Researcher: The target is eukaryotic Mediator of RNA polymerase II transcription subunit 31: MELPTDDIRFQIELEFIQCLASPSYLNHLAINRYFEDPVFLNYLTYLKYWKKPEYAKYINYPHALTFLDLLDDEKFRQMIAHDSFRDMVHAQQGLHWLHFLNNRQKEGATPVDATME

The starting design, a 93-residue minibinder, is: HREIRRLARRFLRLNAEFREIAAERYGEELAEVGGVDAIRERLEELPPNLAHELEFAVILQQQAARQAGDEELLEILEEMDEIADEILEIENQ

Predicted complex (target, then binder):
Amino acid sequence: MELPTDDIRFQIELEFIQCLASPSYLNHLAINRYFEDPVFLNYLTYLKYWKKPEYAKYINYPHALTFLDLLDDEKFRQMIAHDSFRDMVHAQQGLHWLHFLNNRQKEGATPVDATME
Amino acid sequence: HREIRRLARRFLRLNAEFREIAAERYGEELAEVGGVDAIRERLEELPPNLAHELEFAVILQQQAARQAGDEELLEILEEMDEIADEILEIENQ
Repeated sequence: MELPTDDIRFQIELEFIQCLASPSYLNHLAINRYFEDPVFLNYLTYLKYWKKPEYAKYINYPHALTFLDLLDDEKFRQMIAHDSFRDMVHAQQGLHWLHFLNNRQKEGATPVDATME
Repeated sequence: HREIRRLARRFLRLNAEFREIAAERYGEELAEVGGVDAIRERLEELPPNLAHELEFAVILQQQAARQAGDEELLEILEEMDEIADEILEIENQ
């Protein structure tokens, strides 16, 4: 069995992707101008392979992948720099995920954890 | 106040068109993207930063419409985005 510690790249990417579930972290990236760096934007595109089921199963914050997709939108990247927008996104995560979880519970699927920050 | 309510009602009429088309073509899950119905219930109170709530809803809906490749839905969403921009401009006065 290959241990996760033998794939440092895998662990670094997983930790980074899970940080994307945090509107505060997205706000940090925006304020520090990471979204102005085309190399960084290409890296976000590269990370989309984690949407495949064999990788997605390791992600503890499933809305992280939703935020990864939202970062394609330039307006979202610009707006998340504003504290009021950050706070609104944080509040809306609770409402949005609650509906998603209810649907998955009715279908017998493993619920997505709705604990949000 | 009165202008923001007028714009929000127009936004909701466009969202109803979006929902009808989306539900017919792709099902109710896509039609419900963005949670705009919850905003309708709160319009009488005019929540602070209404423009940000509407913009986030449109962003989510645009992502879903792009994934579907549906240009008609994207045209509706562009008009909704312009309305949200107008509301933001008024809120900043």

Where do they meet?

Modeller: On a mostly helical face of the target, with a hydrophobic patch formed by L70, F76, M79, F85, M88 and V89. The binder's fourth helix lays F56, I59 and L60 on it. Around the patch, binder H52 hydrogen-bonds to target S84, and binder Q63 to the backbone of target D69. Binder R66 pairs with D73 in a target loop, while binder E55, D81 and D85 pair with target K75. All the structures and binding effects here are computed, not measured.

Researcher: Taking that design as the template, what is the net effect of E53Q+E55K+F56V+I59V?

Modeller: A large predicted loss in binding. The variant has no reliable pose. F56V and I59V shrink side chains that cover the patch, and E55K puts a positive charge where an acid pairs with target K75. Either change could hurt, but this trial cannot separate the swaps.

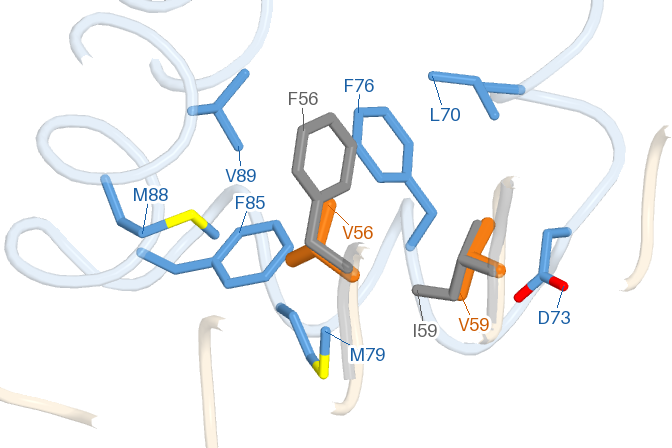
F56V and I59V laid onto the template's pose near target F76, F85 and M88, with old side chains gray, new ones orange and target residues blue. Throughout, dashed lines are the polar contacts of just the one model drawn; only those that persist from model to model count as bonds in the text.

Researcher: Would V33I+A38E+H52N+E55L bind better or worse than the template?

Modeller: Far better, by prediction. L55 gives up the salt bridge to target K75 but still packs on M79, whose greasy side chain plausibly suits leucine. N52 keeps the hydrogen bond to target S84 and the contact with F85. The pose shifts, and binder loop residue I33 and second-helix E29 now rest on target F100, while E38 makes no lasting contact. The credit is shared, and all four swaps enter the template.

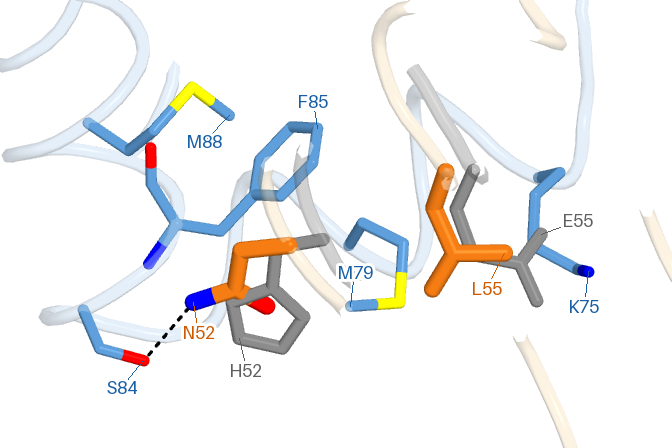
H52N and E55L beside target K75, M79, S84 and F85.

Researcher: What happens to affinity with E29R+Q63L?

Modeller: Predicted affinity falls sharply, and no convincing pose emerges. In the template, binder E29 lies against target F100 and binder Q63 against L70. One swap reverses a charge and the other removes a polar amide, but those contacts don't reveal which matters.

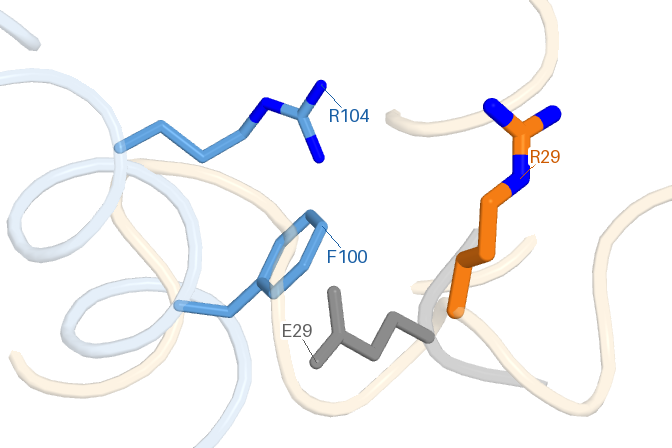
E29R laid onto the template's pose near target F100 and R104.

Researcher: What is the net effect of I33V+E38A+L55K+L88E?

Modeller: A large computed loss, with the pose uncertain. Binder positions 33 and 38 revert, and the first shortens the side chain touching target F100. Binder L55 and fifth-helix L88 both become charged beside target M79, which may suit that nonpolar surface poorly.

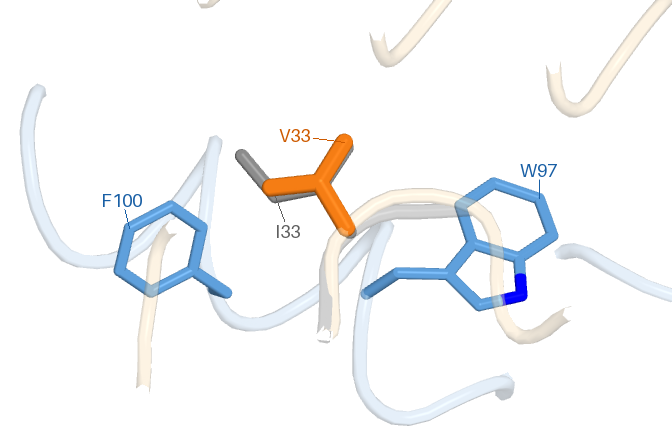
I33V laid onto the template's pose near target W97 and F100.

Researcher: Would E29L+G35S+N49D+D85A bind better or worse?

Modeller: Far worse in the prediction, which settles on no dependable pose. D85A removes an acid paired with target K75, and E29L alters the contact with target F100. Binder loop residues G35 and N49 only graze target W97 and S84, respectively. The lost salt bridge is a plausible cause, though it isn't isolated.

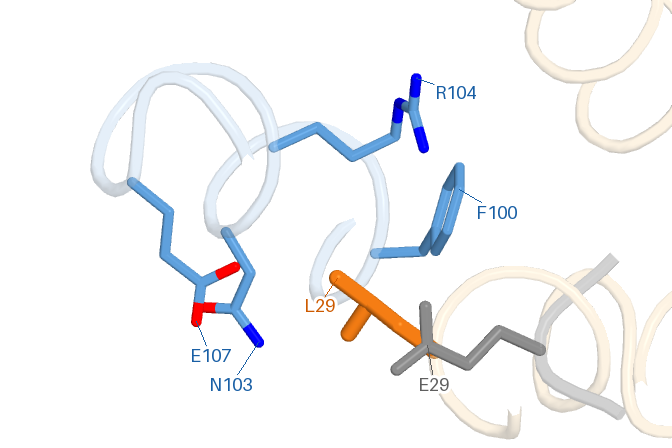
E29L near target F100, N103, R104 and E107.

Researcher: How does affinity respond to L30Y+F56E?

Modeller: It is expected to fall steeply, with no trustworthy pose. Binder L30 only brushes target F100, but F56 nestles among target L70, F76, F85, M88, V89 and W97. Burying a carboxylate there would be costly, so F56E is the likelier cause.

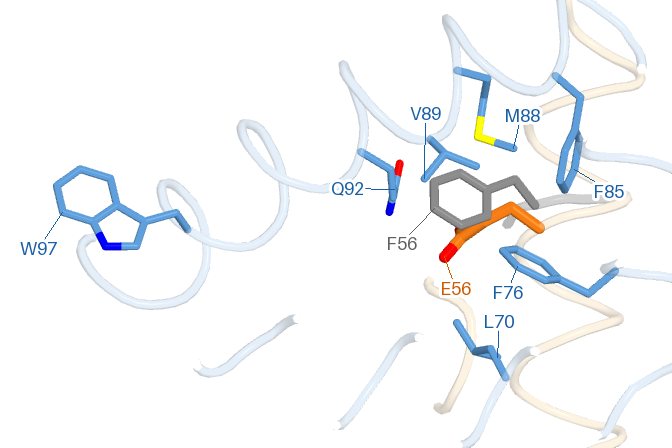
F56E among target L70, F76, F85, M88, V89 and W97.

Researcher: What is the net effect of N49S+N52H?

Modeller: A predicted loss. S49 gives up a faint contact with target S84. The restored H52 keeps the hydrogen bond to S84 and the packing on F85, and also reaches target M79. The contacts don't explain the decline.

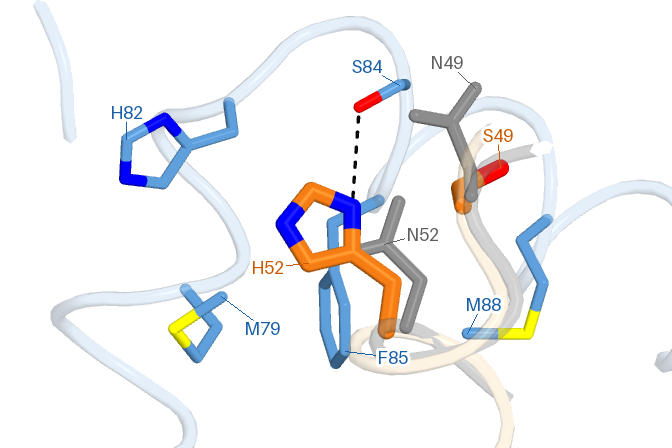
N52H and N49S near target M79, H82, S84 and F85.

Researcher: Would Q67K+D81E bind better or worse?

Modeller: Better, as modelled. Binder Q67 has no steady partner, whereas the longer, positive K67 forms a salt bridge with target D69. E81 only grazes target K75, with which D81 pairs. Meanwhile binder L55 gains packing on K75, and binder Q63 a hydrogen bond to the D69 backbone. The new charge pair may drive the gain, but the swaps come together, and both join the template.

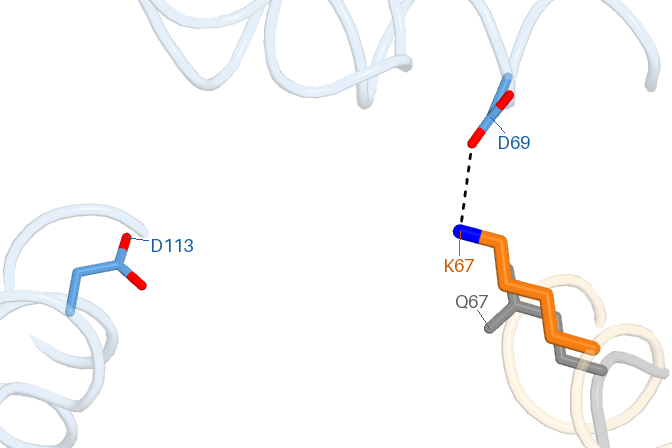
Q67K with target D69 and D113.

Researcher: What happens to affinity with N52R+E53Y?

Modeller: Computed affinity drops a long way, and the pose becomes unreliable. In the template, binder N52 hydrogen-bonds to target S84 and binder E53 leans on M88. Both replacements are bulkier and may crowd this edge of the patch.

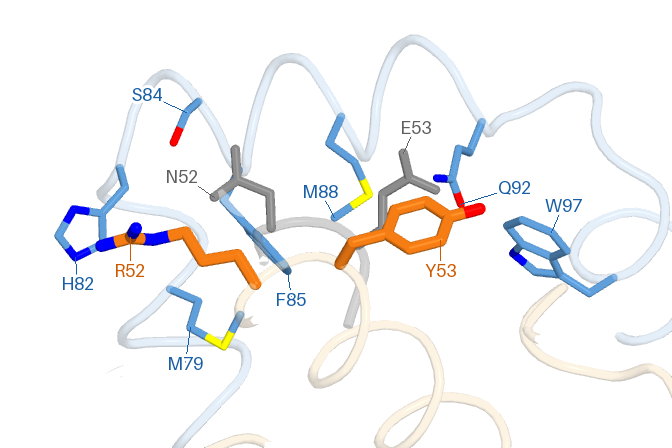
N52R and E53Y near target S84, F85, M88 and Q92.

Researcher: What is the net effect of F56L alone?

Modeller: A large predicted loss. Binder F56 reaches target F76, F85, M88, V89 and Q92, while leucine retains only F85 and M88. Binder K67 also loses its salt bridge to target D69. Being hydrophobic apparently isn't enough here, and the pocket seems to need the broad aromatic ring. That also fits the trials with valine and glutamate.

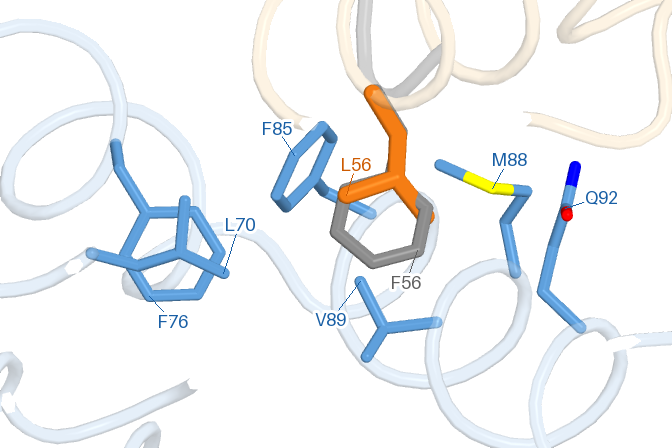
F56L among target L70, F76, F85, M88, V89 and Q92.

Researcher: Would K67Y bind better or worse?

Modeller: Far worse, the prediction says. Tyrosine trades the salt bridge with target D69 for packing on target R104 and a hydrogen bond to its backbone. These new contacts apparently don't compensate, suggesting that a flexible cation suits this spot better than a neutral ring.

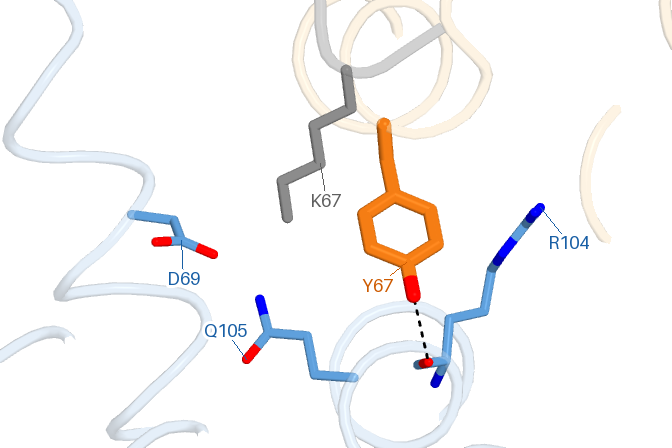
K67Y near target D69, R104 and Q105.

Researcher: What does N52Y+E53M do to affinity?

Modeller: Predicted affinity falls heavily. Y52 packs on target M79, S84 and F85 but loses the hydrogen bond to S84, while M53 touches M88 as the glutamate does. Binder E81 gains a salt bridge to target K75, and binder L55 loses contact with it. Histidine, arginine and tyrosine at 52 all appear in variants that trail asparagine, hinting that a small polar residue fits best, though each comes with another swap.

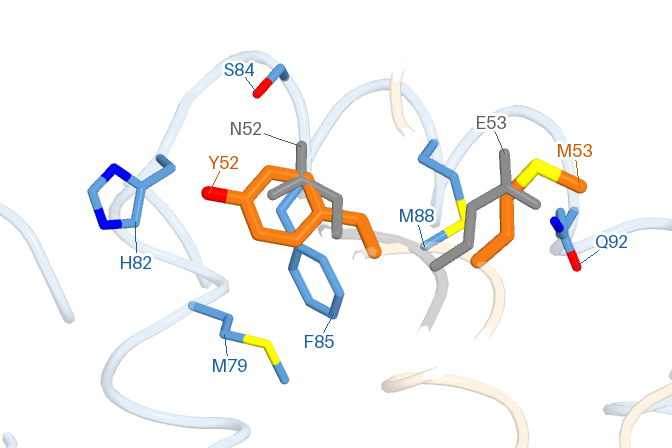
N52Y and E53M near target M79, S84, F85 and M88.

Researcher: What is the net effect of E53K+L55G?

Modeller: A large modelled loss, leaving no credible pose. Glycine removes the side chain that packs on target K75 and M79, and it tends to destabilize helices. E53K reverses a charge beside target M88. Either could contribute.

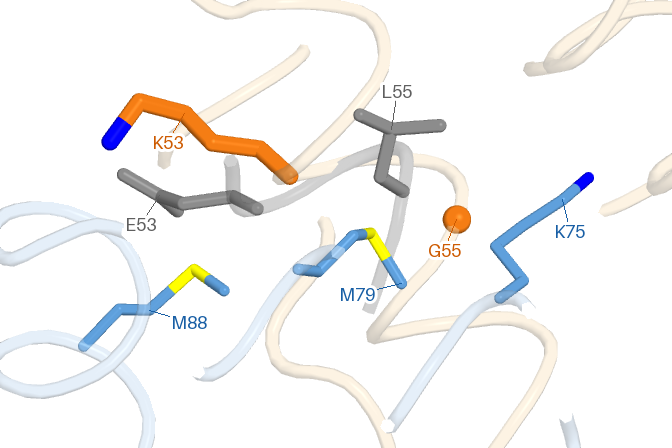
L55G and E53K near target K75, M79 and M88.

Researcher: Would Q62R bind better or worse?

Modeller: Better, by prediction. Binder Q62 hardly reaches target D73, but arginine forms a salt bridge with it, probably helped by its length and charge. The pose shifts and binder K67 loses its bridge to target D69, so that pair is evidently dispensable in this pose. Q62R goes into the template.

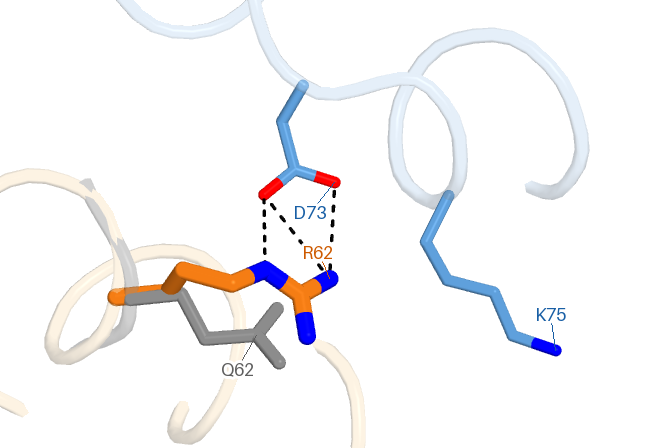
Q62R beside target D73 and K75.

Researcher: What happens to affinity with I59K+R66W?

Modeller: It is predicted to plunge, with no well-defined pose. Binder I59 packs on target D73, K75 and F76, so lysine brings a charge against an aromatic ring and near another lysine. R66W removes a salt bridge to target D73. Both changes look unfavorable, and their effects can't be separated.

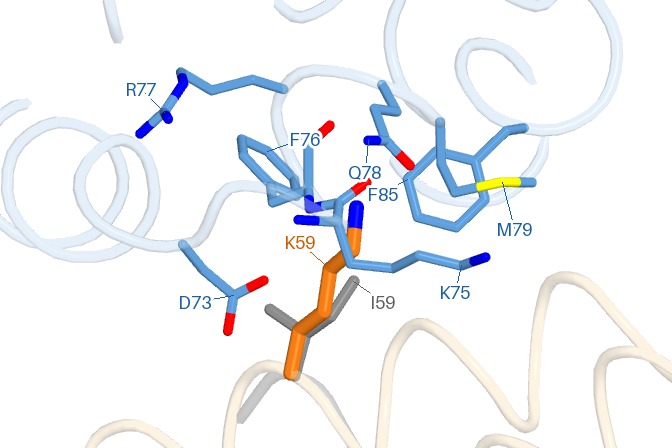
I59K laid onto the template's pose near target D73, K75 and F76.

Researcher: What is the net effect of Q63R?

Modeller: Essentially none is predicted. Arginine keeps glutamine's packing on target L70, adds packing on T66 and D69, and forms a salt bridge with D69. The contacts don't explain why this brings no gain. The template keeps Q63.

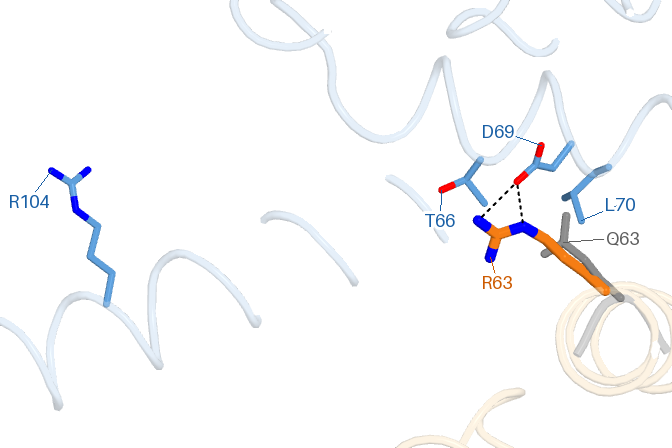
Q63R near target T66, D69, L70 and R104.

Researcher: Which design comes out best overall?

Modeller: The one carrying V33I+A38E+H52N+E55L+Q62R+Q67K+D81E. It is predicted to bind far better than the starting design, and its modelled interface is confident.

Its sequence is: HREIRRLARRFLRLNAEFREIAAERYGEELAEIGGVDEIRERLEELPPNLANELLFAVILQRQAARKAGDEELLEILEEMEEIADEILEIENQ

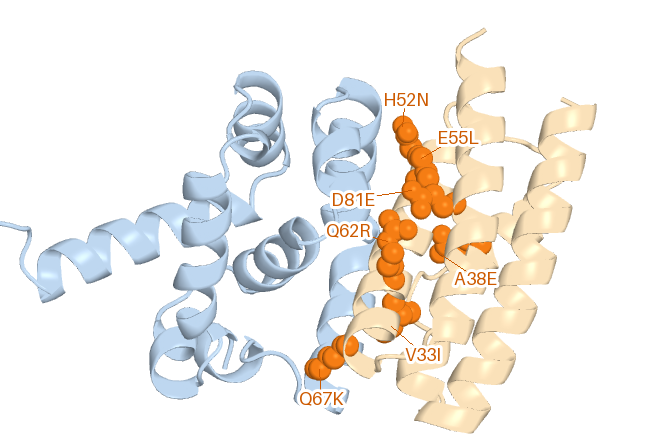
The final complex, with the target pale blue, the binder pale orange and side chains that differ from the start as orange spheres.

Researcher: So what does this target want from a binder?

Modeller: The predictions favor a helix with a hydrophobic center and polar edges. Binder F56 carries the center, its ring spanning target F76, F85, M88 and V89. Around it, aliphatic side chains cover the rest of the patch: I59 on target F76, L60 on L70, and L55 and L88 on M79.

At one edge they favor a small hydrogen-bonding residue, binder N52, facing target S84, with E53 resting on M88. At the other they favor binder arginines at 62 and 66 facing target D73, and the neighboring helix supplies an acid, D85, for target K75. Binder position 63 accepts glutamine or arginine, and lysine fares much better than tyrosine at 67.

The predictions argue against shrinking F56. Less firmly, since those swaps come in groups, they argue against charge at binder 56 or 59, lysine or glycine at 55, bulky residues at 52, and removing the charges at 66 or 85. Extra contacts alone don't ensure better predicted binding.